# Dressing a charged, polar surface: an antibody against a DUF721 domain protein

## The surface under the antibody

The patch covered here is built from two stretches of helix and the loop that follows the second. It is rich in lysine, glutamate, glutamine and asparagine, with only a few greasy spots between them. A binder has to answer those charges while finding somewhere to bury its aromatic side chains.

The target is a DUF721 domain-containing protein from an Ignavibacteria bacterium, and the binder is an antibody Fv with a heavy and a light chain. Every structure and every binding effect described here is computed; none has been measured. Residues are numbered sequentially along each chain, not by an antibody scheme.

Target sequence: MSTDIKSLSQILNDVLNKYELNEIVEKNLLIEKFKEVVGEQIAKQVEFKNFEKGILTIEVESSSWKNEIFLLREQIIEKINNAFGKQIVKELKIL

Starting antibody, heavy and light chains: VH: EVQLQQSGAELVKPGASVKLSCKASGYDFTDYYMHWVKQRPGRGLEWIGRIDPEDGDTKYNEKFKSKATLTVDKPSSTAYMQLSSLTSEDSAVYYCARIIADKDSPSLYWGQGTTLTVSS VL: QAVVTQESALTTSPGETVTLTCRSSTGAVEFFHFANWVQEKPDHLFTGLIGGTSNRVPGVPARFSGSLIGNKAALTITGAQTEDEAIYFCALLGNPNWVFGGGTKLTVL

The two are predicted to dock like this:
């Protein structure tokens, strides 16, 4: 029977690497889901800036699109979360 | 194996209240929303609302906002729906469901339903 | 409030291809509606088939496929079998909550 034995530092590094990879995957899936939720026309107006601790930050240069997205932000959040079946986005910050 | 086990059939009088239950197993109950759906013959399915078991946050269909109250008990992994001021229009089959419509990993689990009959 | 409309009934035969549709009163069905399909068999047995418009739930037979056709969500059964006789519901994610259709009764003769 072959068993790998890892030191404490190796276990810690493996956990940290796993969390970093999972976070990158979640950000990419979230960006895709956001674009799906808002549709192609709106998605073209939006630049993803950051996602941390449930706060999704986007930048919108068009003032008319910025205002429309702002008015719909709670609906956008709920749609994203419903598609995933869980709360992922807590707040949409619009720059 | 994900399972949603619902409580048994109910026969109640108009004006009463009833509390239906949905016990989840096979996954971490607090990780996903729980949805509730009403089915009447010839009327299709109506979405009632959803609850986040992690923090108890709820959203309701406006039609059901004064009728239904969703709660959870985390230790027992059980979701509840209370229906108040019952009328014959509330006679239906009620389902709990876990709905994940993500295109990469869709997951759609439904309870077996609870039949509610409101009869005078 | 959005209304989701499905054919009330369709009849097919074993081996035939049949397509069920799902229309929204608010306009064309898009990918952002996250169309999903569930099958109801006797005794209220619900089985999820399709989520995210086109993606099969694991374990669902390959004869079931989902797509967007002509501004509608569509469930296609390629080579229908007698056990496919059931009621099929679609759901669309509205703004922001799920809206179900009235269901299509599929008869396989």
């Amino acid at each position: 029977m072959s068993t790998d034995i890892k030191s404490l530092s190796q276990i810690l590094n493996d956990v940290l690497n796993k969390y970093e990879l999972n976070e990158i995957v979640e950000k990419n899936l979230l960006i895709e889901k956001f674009k799906e939720v808002v549709g192609e026309q709106i998605a073209k107006q939006v630049e993803f800036k950051n996602f941390e601790k449930g706060i999704l930050t986007i930048e919108v240069e068009s003032s008319s699109w910025k205002n429309e997205i702002f008015l719909l932000r709670e609906q956008i959040i709920e749609k994203i979360n419903n598609a995933f079946g869980k709360q992922i986005v807590k707040e949409l910050k619009i720059l | 194996e994900v399972q949603l086990q619902q409580s048994g059939a109910e026969l109640v009088k108009p004006g009463a209240s009833v509390k239906l239950s949905c016990k989840a197993s096979g996954y971490d109950f607090t990780d996903y929303y729980m949805h509730w759906v009403k089915q009447r013959p010839g009327r299709g399915l109506e979405w009632i609302g959803r609850i986040d078991p992690e923090d108890g946050d709820t959203k309701y269909n406006e039609k059901f906002k004064s009728k239904a109250t969703l709660t959870v008990d985390k230790p027992s992994s059980t979701a509840y729906m209370q229906l108040s001021s019952l009328t014959s229009e509330d006679s239906a089959v009620y389902y709990c469901a876990r709905i994940i419509a993500d295109k990469d990993s869709p997951s759609l689990y439904w309870g077996q339903g609870t039949t509610l009959t409101v009869s005078s | 409030q959005a209304v989701v409309t499905q054919e009330s009934a369709l009849t097919t035969s074993p081996g035939e291809t049949v397509t069920l549709t799902c229309r929204s009163s608010t306009g064309a069905v898009e990918f952002f509606h996250f169309a999903n399909w569930v099958q109801e068999k006797p005794d209220h047995l619900f089985t999820g088939l399709i989520g995210g418009t086109s993606n099969r739930v694991p374990g669902v037979p390959a004869r079931f496929s989902g797509s967007l056709i002509g501004n509608k969500a569509a469930l296609t059964i390629t080579g229908a079998q007698t056990e496919d006789e059931a009621i099929y519901f679609c759901a669309l994610l509205g703004n922001p909550n799920w809206v179900f259709g009235g269901g299509t009764k599929l008869t396989v003769l």

On the target, Lys33, Glu36 and Val37 lie on one helix. Gln75, Glu78, Lys79, Asn81, Asn82, Ala83 and Phe84 lie on the other, and Gly85, Lys86, Gln87 and Lys90 belong to the loops. In the starting model, the heavy chain's first two loops cover Glu78 and the stretch from Gly85 to Gln87. Its third loop reaches Lys33, Glu36 and Ala83, and the light chain sits over Val37, Lys79 and Asn82.

## The heavy chain's third loop

The first mutant carries one swap, heavy Ile99Thr. Ile99 sits in the third loop, close to the target's Asn82 and Gly85 but with little direct contact. Computed binding goes down by a large margin, so Ile99 stays. The model gives no reliable placement for the mutant, so its new contacts can't be read. Threonine is smaller and more polar than isoleucine, and the loop probably misses that greasy bulk.

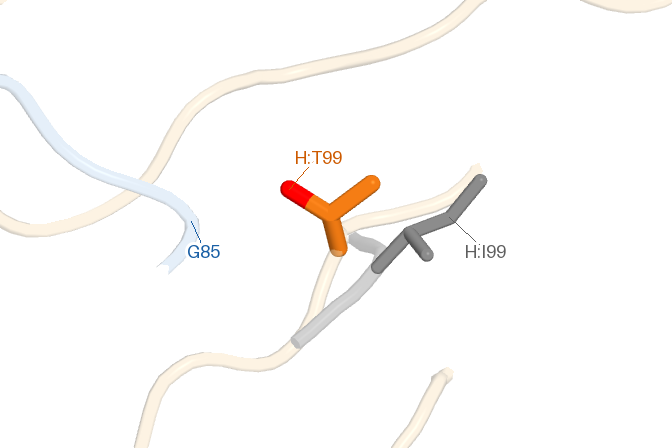
Heavy Ile99Thr near the target's Gly85, with the old side chain in gray, the new one in orange and the target residue in blue; the mutant is laid onto the earlier design's pose. Only one of the repeated predictions is pictured each time, with dashes for its possible hydrogen bonds; the text goes by what most predictions agree on, which may be fewer bonds.

Another mutant pairs heavy Arg50Leu, in the second loop, with heavy Lys103Thr, in the third. Arg50 forms a salt bridge with the target's Glu78, and Lys103 forms one with Glu36 while lying against it. The pair is predicted to bind more weakly than the best design so far, which is still the starting antibody. Its pose is too uncertain to show new contacts. Both swaps remove a positive charge that faced a glutamate, which probably hurts, though the result can't be divided between them.

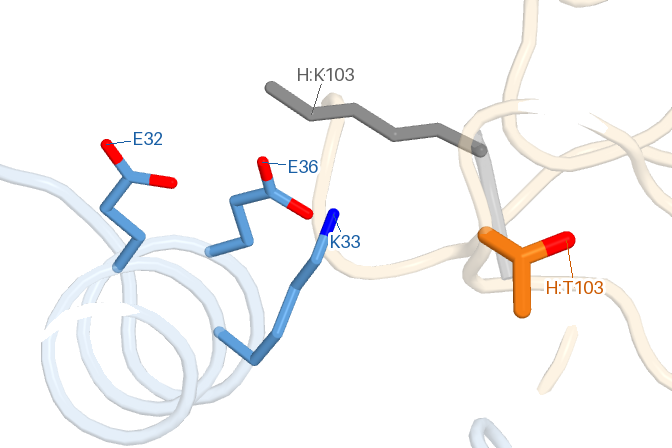
Heavy Lys103Thr beside the target's Glu32, Lys33 and Glu36.

Three swaps come together in the following mutant: heavy Asp102Glu, heavy Lys103Leu and light Leu93Pro. Asp102 forms a salt bridge with the target's Lys33, and its backbone hydrogen-bonds with the backbone of Ala83. Lys103 still answers Glu36, and light Leu93 rests against Lys79 and Asn82. The trio is predicted to diminish binding severely, and the best design so far is unchanged. No dependable pose comes with it. Losing the lysine's charge opposite Glu36 is one plausible cost, but any of the three could be responsible.

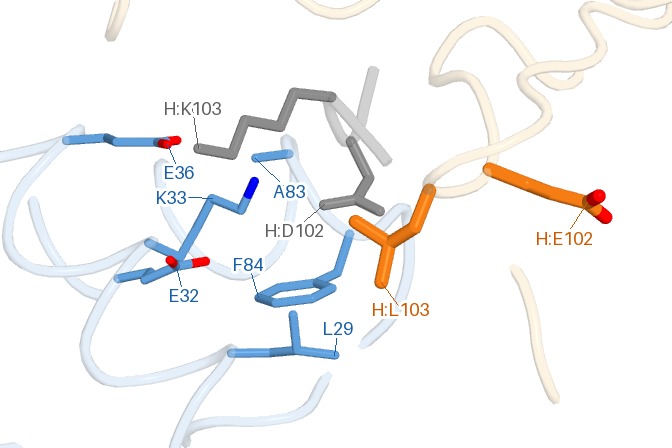
Heavy Asp102Glu and Lys103Leu near the target's Leu29, Glu32, Lys33, Glu36, Ala83 and Phe84, with the mutant laid onto the earlier design's pose.

## The heavy chain's first loop and the target's Gly85 turn

Heavy Tyr33Phe is a single swap in the first loop. Tyr33 lies across the target's Asn81, Asn82, Gly85, Lys86 and Gln87, and its backbone hydrogen-bonds with that of Gly85. The swap is predicted to boost binding, and Phe33 joins the best design so far. The new ring keeps all of those contacts. Elsewhere, heavy Asp52 gains a salt bridge with Lys86 and the backbone of heavy Thr30 gains a hydrogen bond to the same lysine, while two light-chain contacts fade. The tyrosine's hydroxyl had no hydrogen bond to the target in the model, so this spot may simply suit a less polar ring.

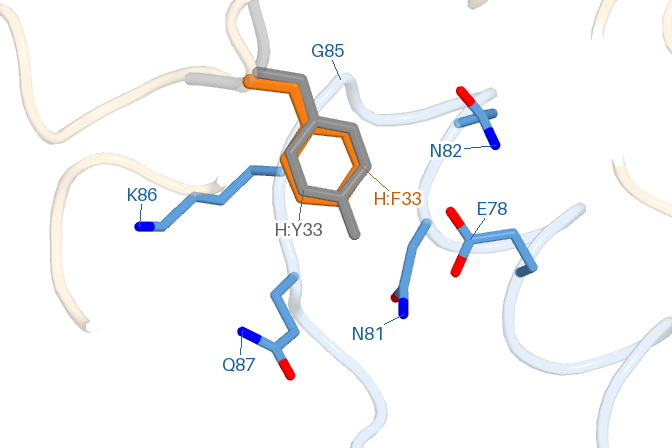
Heavy Tyr33Phe against the target's Glu78, Asn81, Asn82, Gly85, Lys86 and Gln87.

The same hydroxyl removal appears one position earlier in a mutant with heavy Tyr32Phe, light Phe31Pro and light Asn95Ala. Heavy Tyr32 only skims Phe84, Gly85 and Lys86 of the target. Light Phe31 lies on Glu36, while light Asn95 touches Gln75 and hydrogen-bonds to Lys79. Computed binding goes up, and all three swaps are carried forward. Heavy Phe32 stays at the same light contact, light Pro31 loses steady contact, and light Ala95 keeps Gln75 but gives up the hydrogen bond. The listed contacts shrink rather than grow, so they don't explain the gain, and no single swap can claim it.

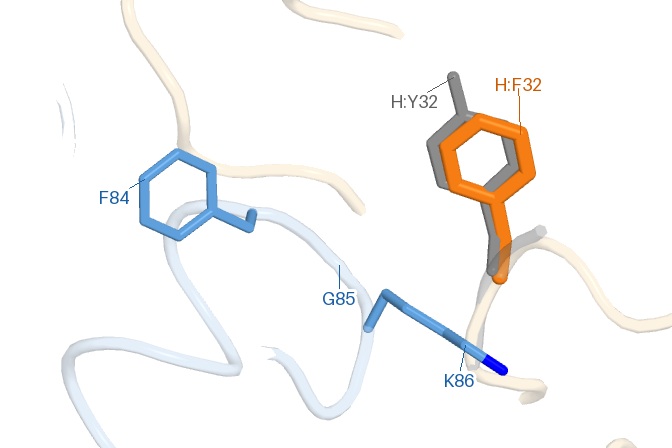
Heavy Tyr32Phe near the target's Phe84, Gly85 and Lys86.

A further mutant combines heavy Thr30Asp with heavy Asp55His. Thr30 offers its backbone to the target's Lys86, and Asp55, in the second loop, hydrogen-bonds to Gln87. Against the best design so far, the pair is predicted to bind far more weakly, and neither swap is kept. His55 still reaches Gln87, but Asp30 finds no steady partner. Heavy Asp52 also loses its salt bridge with Lys86 and its hydrogen bond to Gln87, and a few small contacts gained elsewhere don't make up for it. Weaker pairing with Lys86 is the likeliest reason, though the two swaps remain entangled.

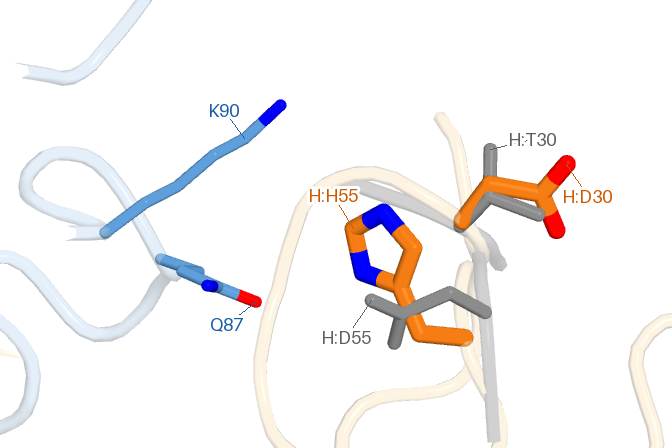
Heavy Thr30Asp and Asp55His near the target's Gln87 and Lys90.

Heavy Phe33Tyr puts the original tyrosine back into the best design so far, changing nothing else. Phe33 covers the stretch from Asn81 to Gln87 just as the tyrosine did. The swap is predicted to diminish binding, so phenylalanine stays. Tyr33 recovers the same contacts, and the only listed loss is a backbone hydrogen bond between heavy Ala101 and the target's Asn82. With position 33 now tested in both directions, the extra hydroxyl looks like a small polar burden with nothing to pay for it.

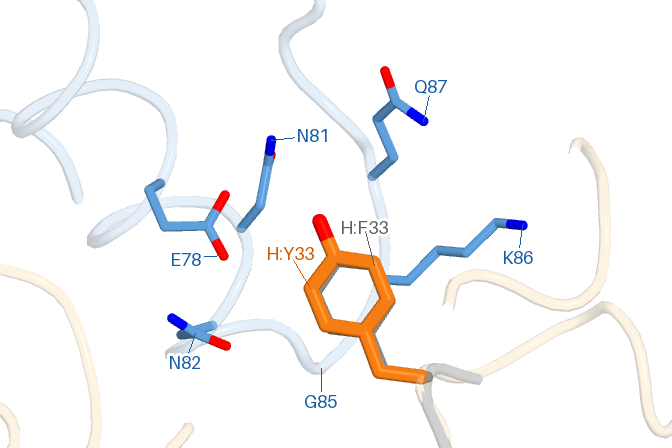
Heavy Phe33Tyr against the target's Glu78, Asn81, Asn82, Gly85, Lys86 and Gln87.

Position 33 changes again in a mutant with heavy Asp31Thr, Phe33Ile and Asp102Asn. Asp31 hovers near the target's Gly85 and Lys86, Phe33 covers the turn, and Asp102 holds its salt bridge with Lys33. Computed binding goes down sharply, and none of the three is retained. With no trustworthy pose, new contacts can't be described. The trio removes two negative charges near lysines and one aromatic ring, and any of these losses could matter.

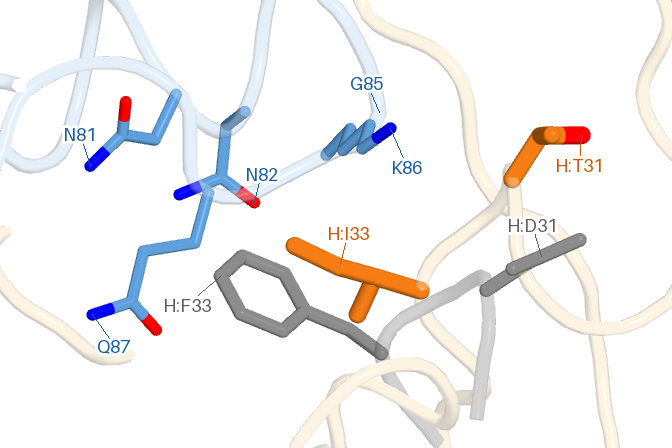
Heavy Asp31Thr and Phe33Ile near the target's Asn81, Asn82, Gly85, Lys86 and Gln87.

Heavy Thr30Glu, Phe33Pro and Lys59Arg make up another mutant. Thr30 still gives its backbone hydrogen bond to Lys86, Phe33 still spans the turn, and Lys59, in the second loop, lies along the target's Glu78. This trio, too, is predicted to bind much more weakly than the best design so far, which stands. Its pose is unreliable. Lys59Arg keeps its positive charge, so the loss of the ring at 33 is an easier suspect, but the model doesn't separate them.

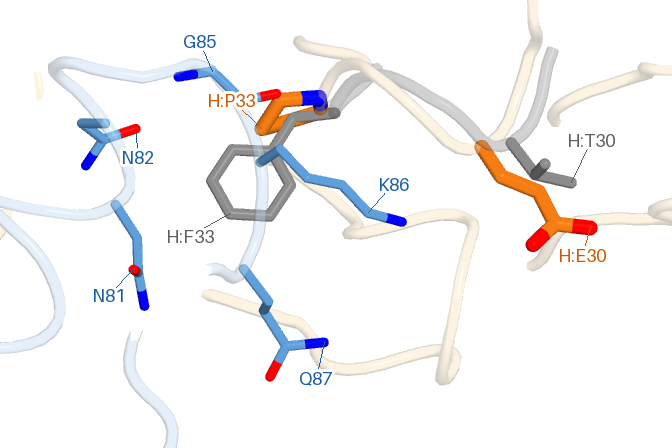
Heavy Thr30Glu and Phe33Pro near the target's Asn81, Asn82, Gly85, Lys86 and Gln87, with the mutant laid onto the earlier design's pose.

## Heavy Asp102 and the target's Lys33

One mutant joins heavy Asp102Tyr with light Phe32Gln. Asp102 bridges to the target's Lys33, and light Phe32 rests on Val37. Computed binding is essentially unchanged, and the best design so far keeps both original residues. Tyr102 lies against Lys33 and Phe84, hydrogen-bonds to Glu36 and keeps the backbone link to Ala83. Heavy Asp104 takes up a salt bridge with Lys33, and light Gln32 touches Val37 and Gly39. The new contacts may offset the lost charge pair, which would explain the even result.

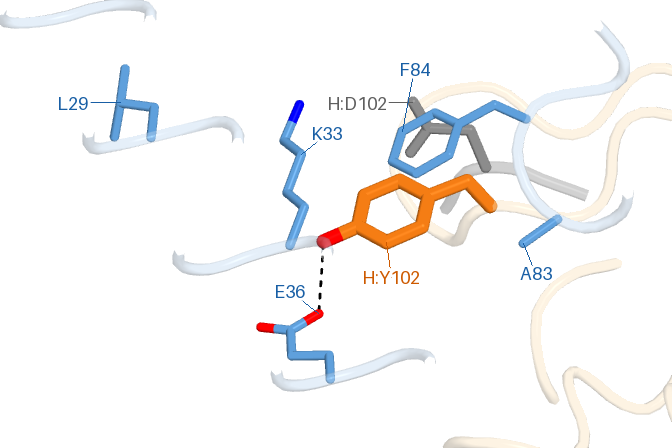
Heavy Asp102Tyr near the target's Leu29, Lys33, Glu36, Ala83 and Phe84.

Asp102 is also replaced in a mutant with heavy Asp31Gln, Glu54Leu and Asp102Pro. Asp31 sits loosely near Gly85 and Lys86, Glu54 forms a salt bridge with Lys86, and Asp102 forms its own with Lys33. The trio is predicted to bind far more weakly, and it is set aside. Leu54 has no steady contact and Pro102 only grazes Lys33 and Ala83, while heavy Asp52 also loses its bridge to Lys86. Stripping negative charge from around two lysines is a reasonable explanation for the group as a whole.

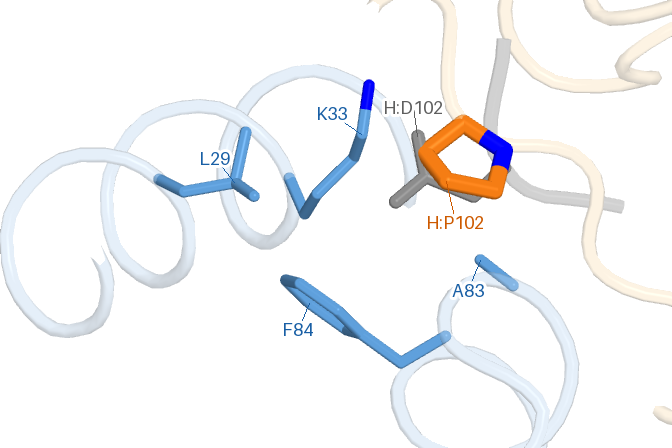
Heavy Asp102Pro near the target's Leu29, Lys33, Ala83 and Phe84.

## The light chain over Val37, Lys79 and Asn82

Light Trp98Phe is a lone swap in the light chain's third loop. Trp98 comes near the target's Asn82 without much contact. The mutant is predicted to bind more weakly, so the tryptophan remains. Phe98 actually rests on Asn82, and the backbones of light Phe32 and Pro96 gain hydrogen bonds to Lys79 and Asn82, while heavy Ala101 loses one with Asn82. On balance the contacts don't account for the drop.

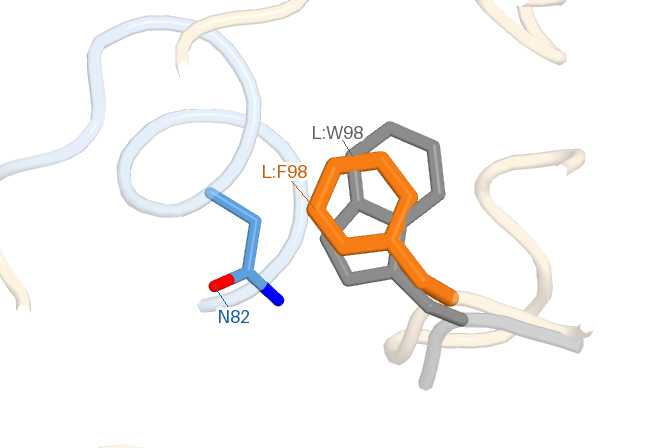
Light Trp98Phe near the target's Asn82, with the old binder laid onto the new pose.

Light Phe32Gly and light Gly94Leu arrive together. Phe32 leans on the target's Val37, and Gly94 passes close to Lys79. The pair is predicted to bind more tightly, and both swaps enter the best design so far. Gly32 is left with only faint contact, and Leu94 has none that lasts. Around them, though, light Pro31 settles on Glu36, light Ala95 reaches Lys79 and light Trp98 hydrogen-bonds to Asn82. The smaller glycine may let its neighbors sit closer, but the two swaps can't be told apart.

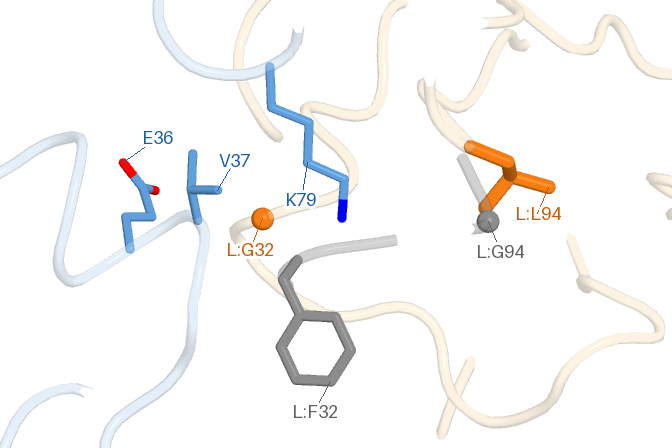
Light Phe32Gly and Gly94Leu near the target's Glu36, Val37 and Lys79.

## The third heavy loop beside Asn82 and Ala83

Heavy Ile99Val trims the isoleucine by a single carbon. Ile99 still hangs near the target's Asn82 and Gly85 with little contact. Computed binding goes down by a large margin, and isoleucine is kept. Val99 has the same faint contacts, but the whole pose shifts. Since valine is just as greasy, the missing bulk is the likely problem, perhaps because the side chain supports the loop more than it grips the target.

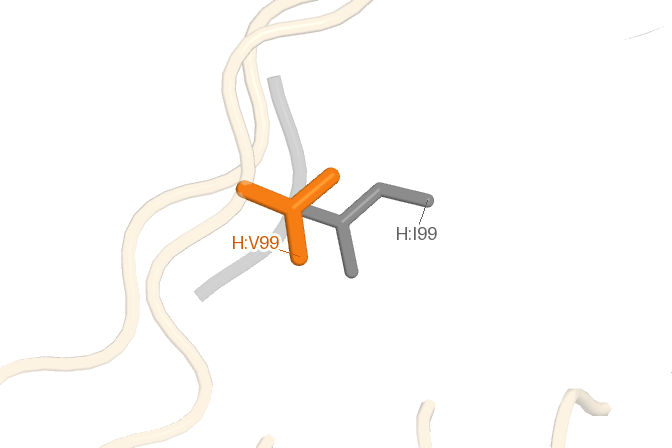
Heavy Ile99Val, with no target residue close enough to be drawn.

The next mutant has heavy Phe32Tyr, Ala101Glu and Pro106Leu. Phe32 skims Phe84, Gly85 and Lys86, Ala101 lies near Asn82 and Ala83, and Pro106 has no steady contact with the target. The three together are predicted to diminish binding, and none is adopted. Tyr32 now rests on Gly85 and Glu101 on Ala83, yet heavy Thr30 and Asp52 both lose their hold on Lys86. That loss fits the weaker prediction, but it can't be traced to one swap.

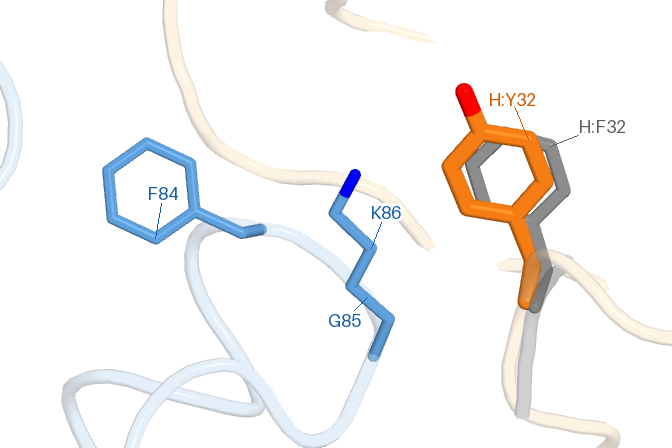
Heavy Phe32Tyr near the target's Phe84, Gly85 and Lys86.

Heavy Ala101Glu also appears alone. Ala101 is the small residue beside the target's Asn82 and Ala83. By itself, the swap is predicted to weaken binding greatly, and alanine stays. Glu101 lies on Ala83 and its backbone hydrogen-bonds there, but heavy Ile100 loses its contact with Phe84. A long, charged side chain gains no salt bridge here, so it probably costs more than it brings.

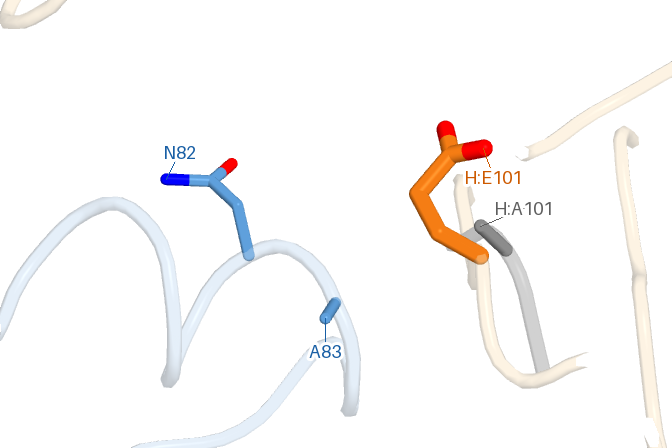
Heavy Ala101Glu near the target's Asn82 and Ala83.

## The finished design

The overall best is the mutant that brought in light Phe32Gly and Gly94Leu. It also carries heavy Tyr32Phe and Tyr33Phe and light Phe31Pro and Asn95Ala, and it is predicted to bind far more tightly than the starting antibody.

Final antibody, heavy and light chains: VH: EVQLQQSGAELVKPGASVKLSCKASGYDFTDFFMHWVKQRPGRGLEWIGRIDPEDGDTKYNEKFKSKATLTVDKPSSTAYMQLSSLTSEDSAVYYCARIIADKDSPSLYWGQGTTLTVSS VL: QAVVTQESALTTSPGETVTLTCRSSTGAVEPGHFANWVQEKPDHLFTGLIGGTSNRVPGVPARFSGSLIGNKAALTITGAQTEDEAIYFCALLLAPNWVFGGGTKLTVL

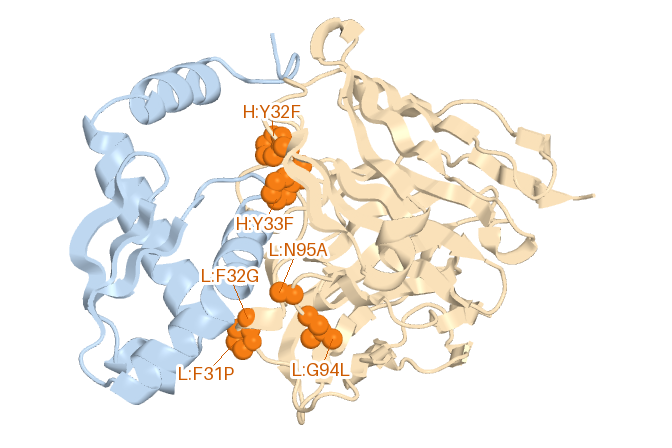
The whole final complex, with the target in pale blue, the binder in pale orange and the side chains that differ from the start shown as orange spheres.

## What this target wants from a binder

The predictions favor a flat, greasy ring over the turn from Asn81 to Gln87. At heavy 33, phenylalanine beats tyrosine in both directions, while isoleucine and proline appear only in groups that fall far. Phenylalanine at heavy 32 also belongs to the best design, though it was never tested alone.

Around that ring, the target's charges want opposites. In the final model, heavy Asp52 and Glu54 pair with Lys86, and heavy Arg50 pairs with Glu78, with Lys59 alongside. Groups that remove Arg50 or Glu54 are predicted to do worse, so keeping these charges is the safer course. Heavy Asp102 is less clear: glutamate, asparagine and proline there all sit in poor groups, but tyrosine, paired with a light-chain swap, holds level. The final model no longer lists its bridge to Lys33.

In the third heavy loop, the predictions favor isoleucine at 99, where even valine is costly, and a small, uncharged residue at 101, where glutamate is costly. On the light chain, they favor tryptophan over phenylalanine at 98, near Asn82. Phe34 and Leu93 supply greasy contact around Lys79, but neither has been tested alone. Proline at 31, glycine at 32, leucine at 94 and alanine at 95 all came in with successful groups, so their separate worth remains open.

What to avoid, then, is a polar group on the ring at heavy 33, less bulk at heavy 99, a negative charge at heavy 101, and the loss of charges that face Lys86 or Glu78. A longer list of contacts is no guarantee either, since some mutants gain contacts and are still predicted to bind more weakly.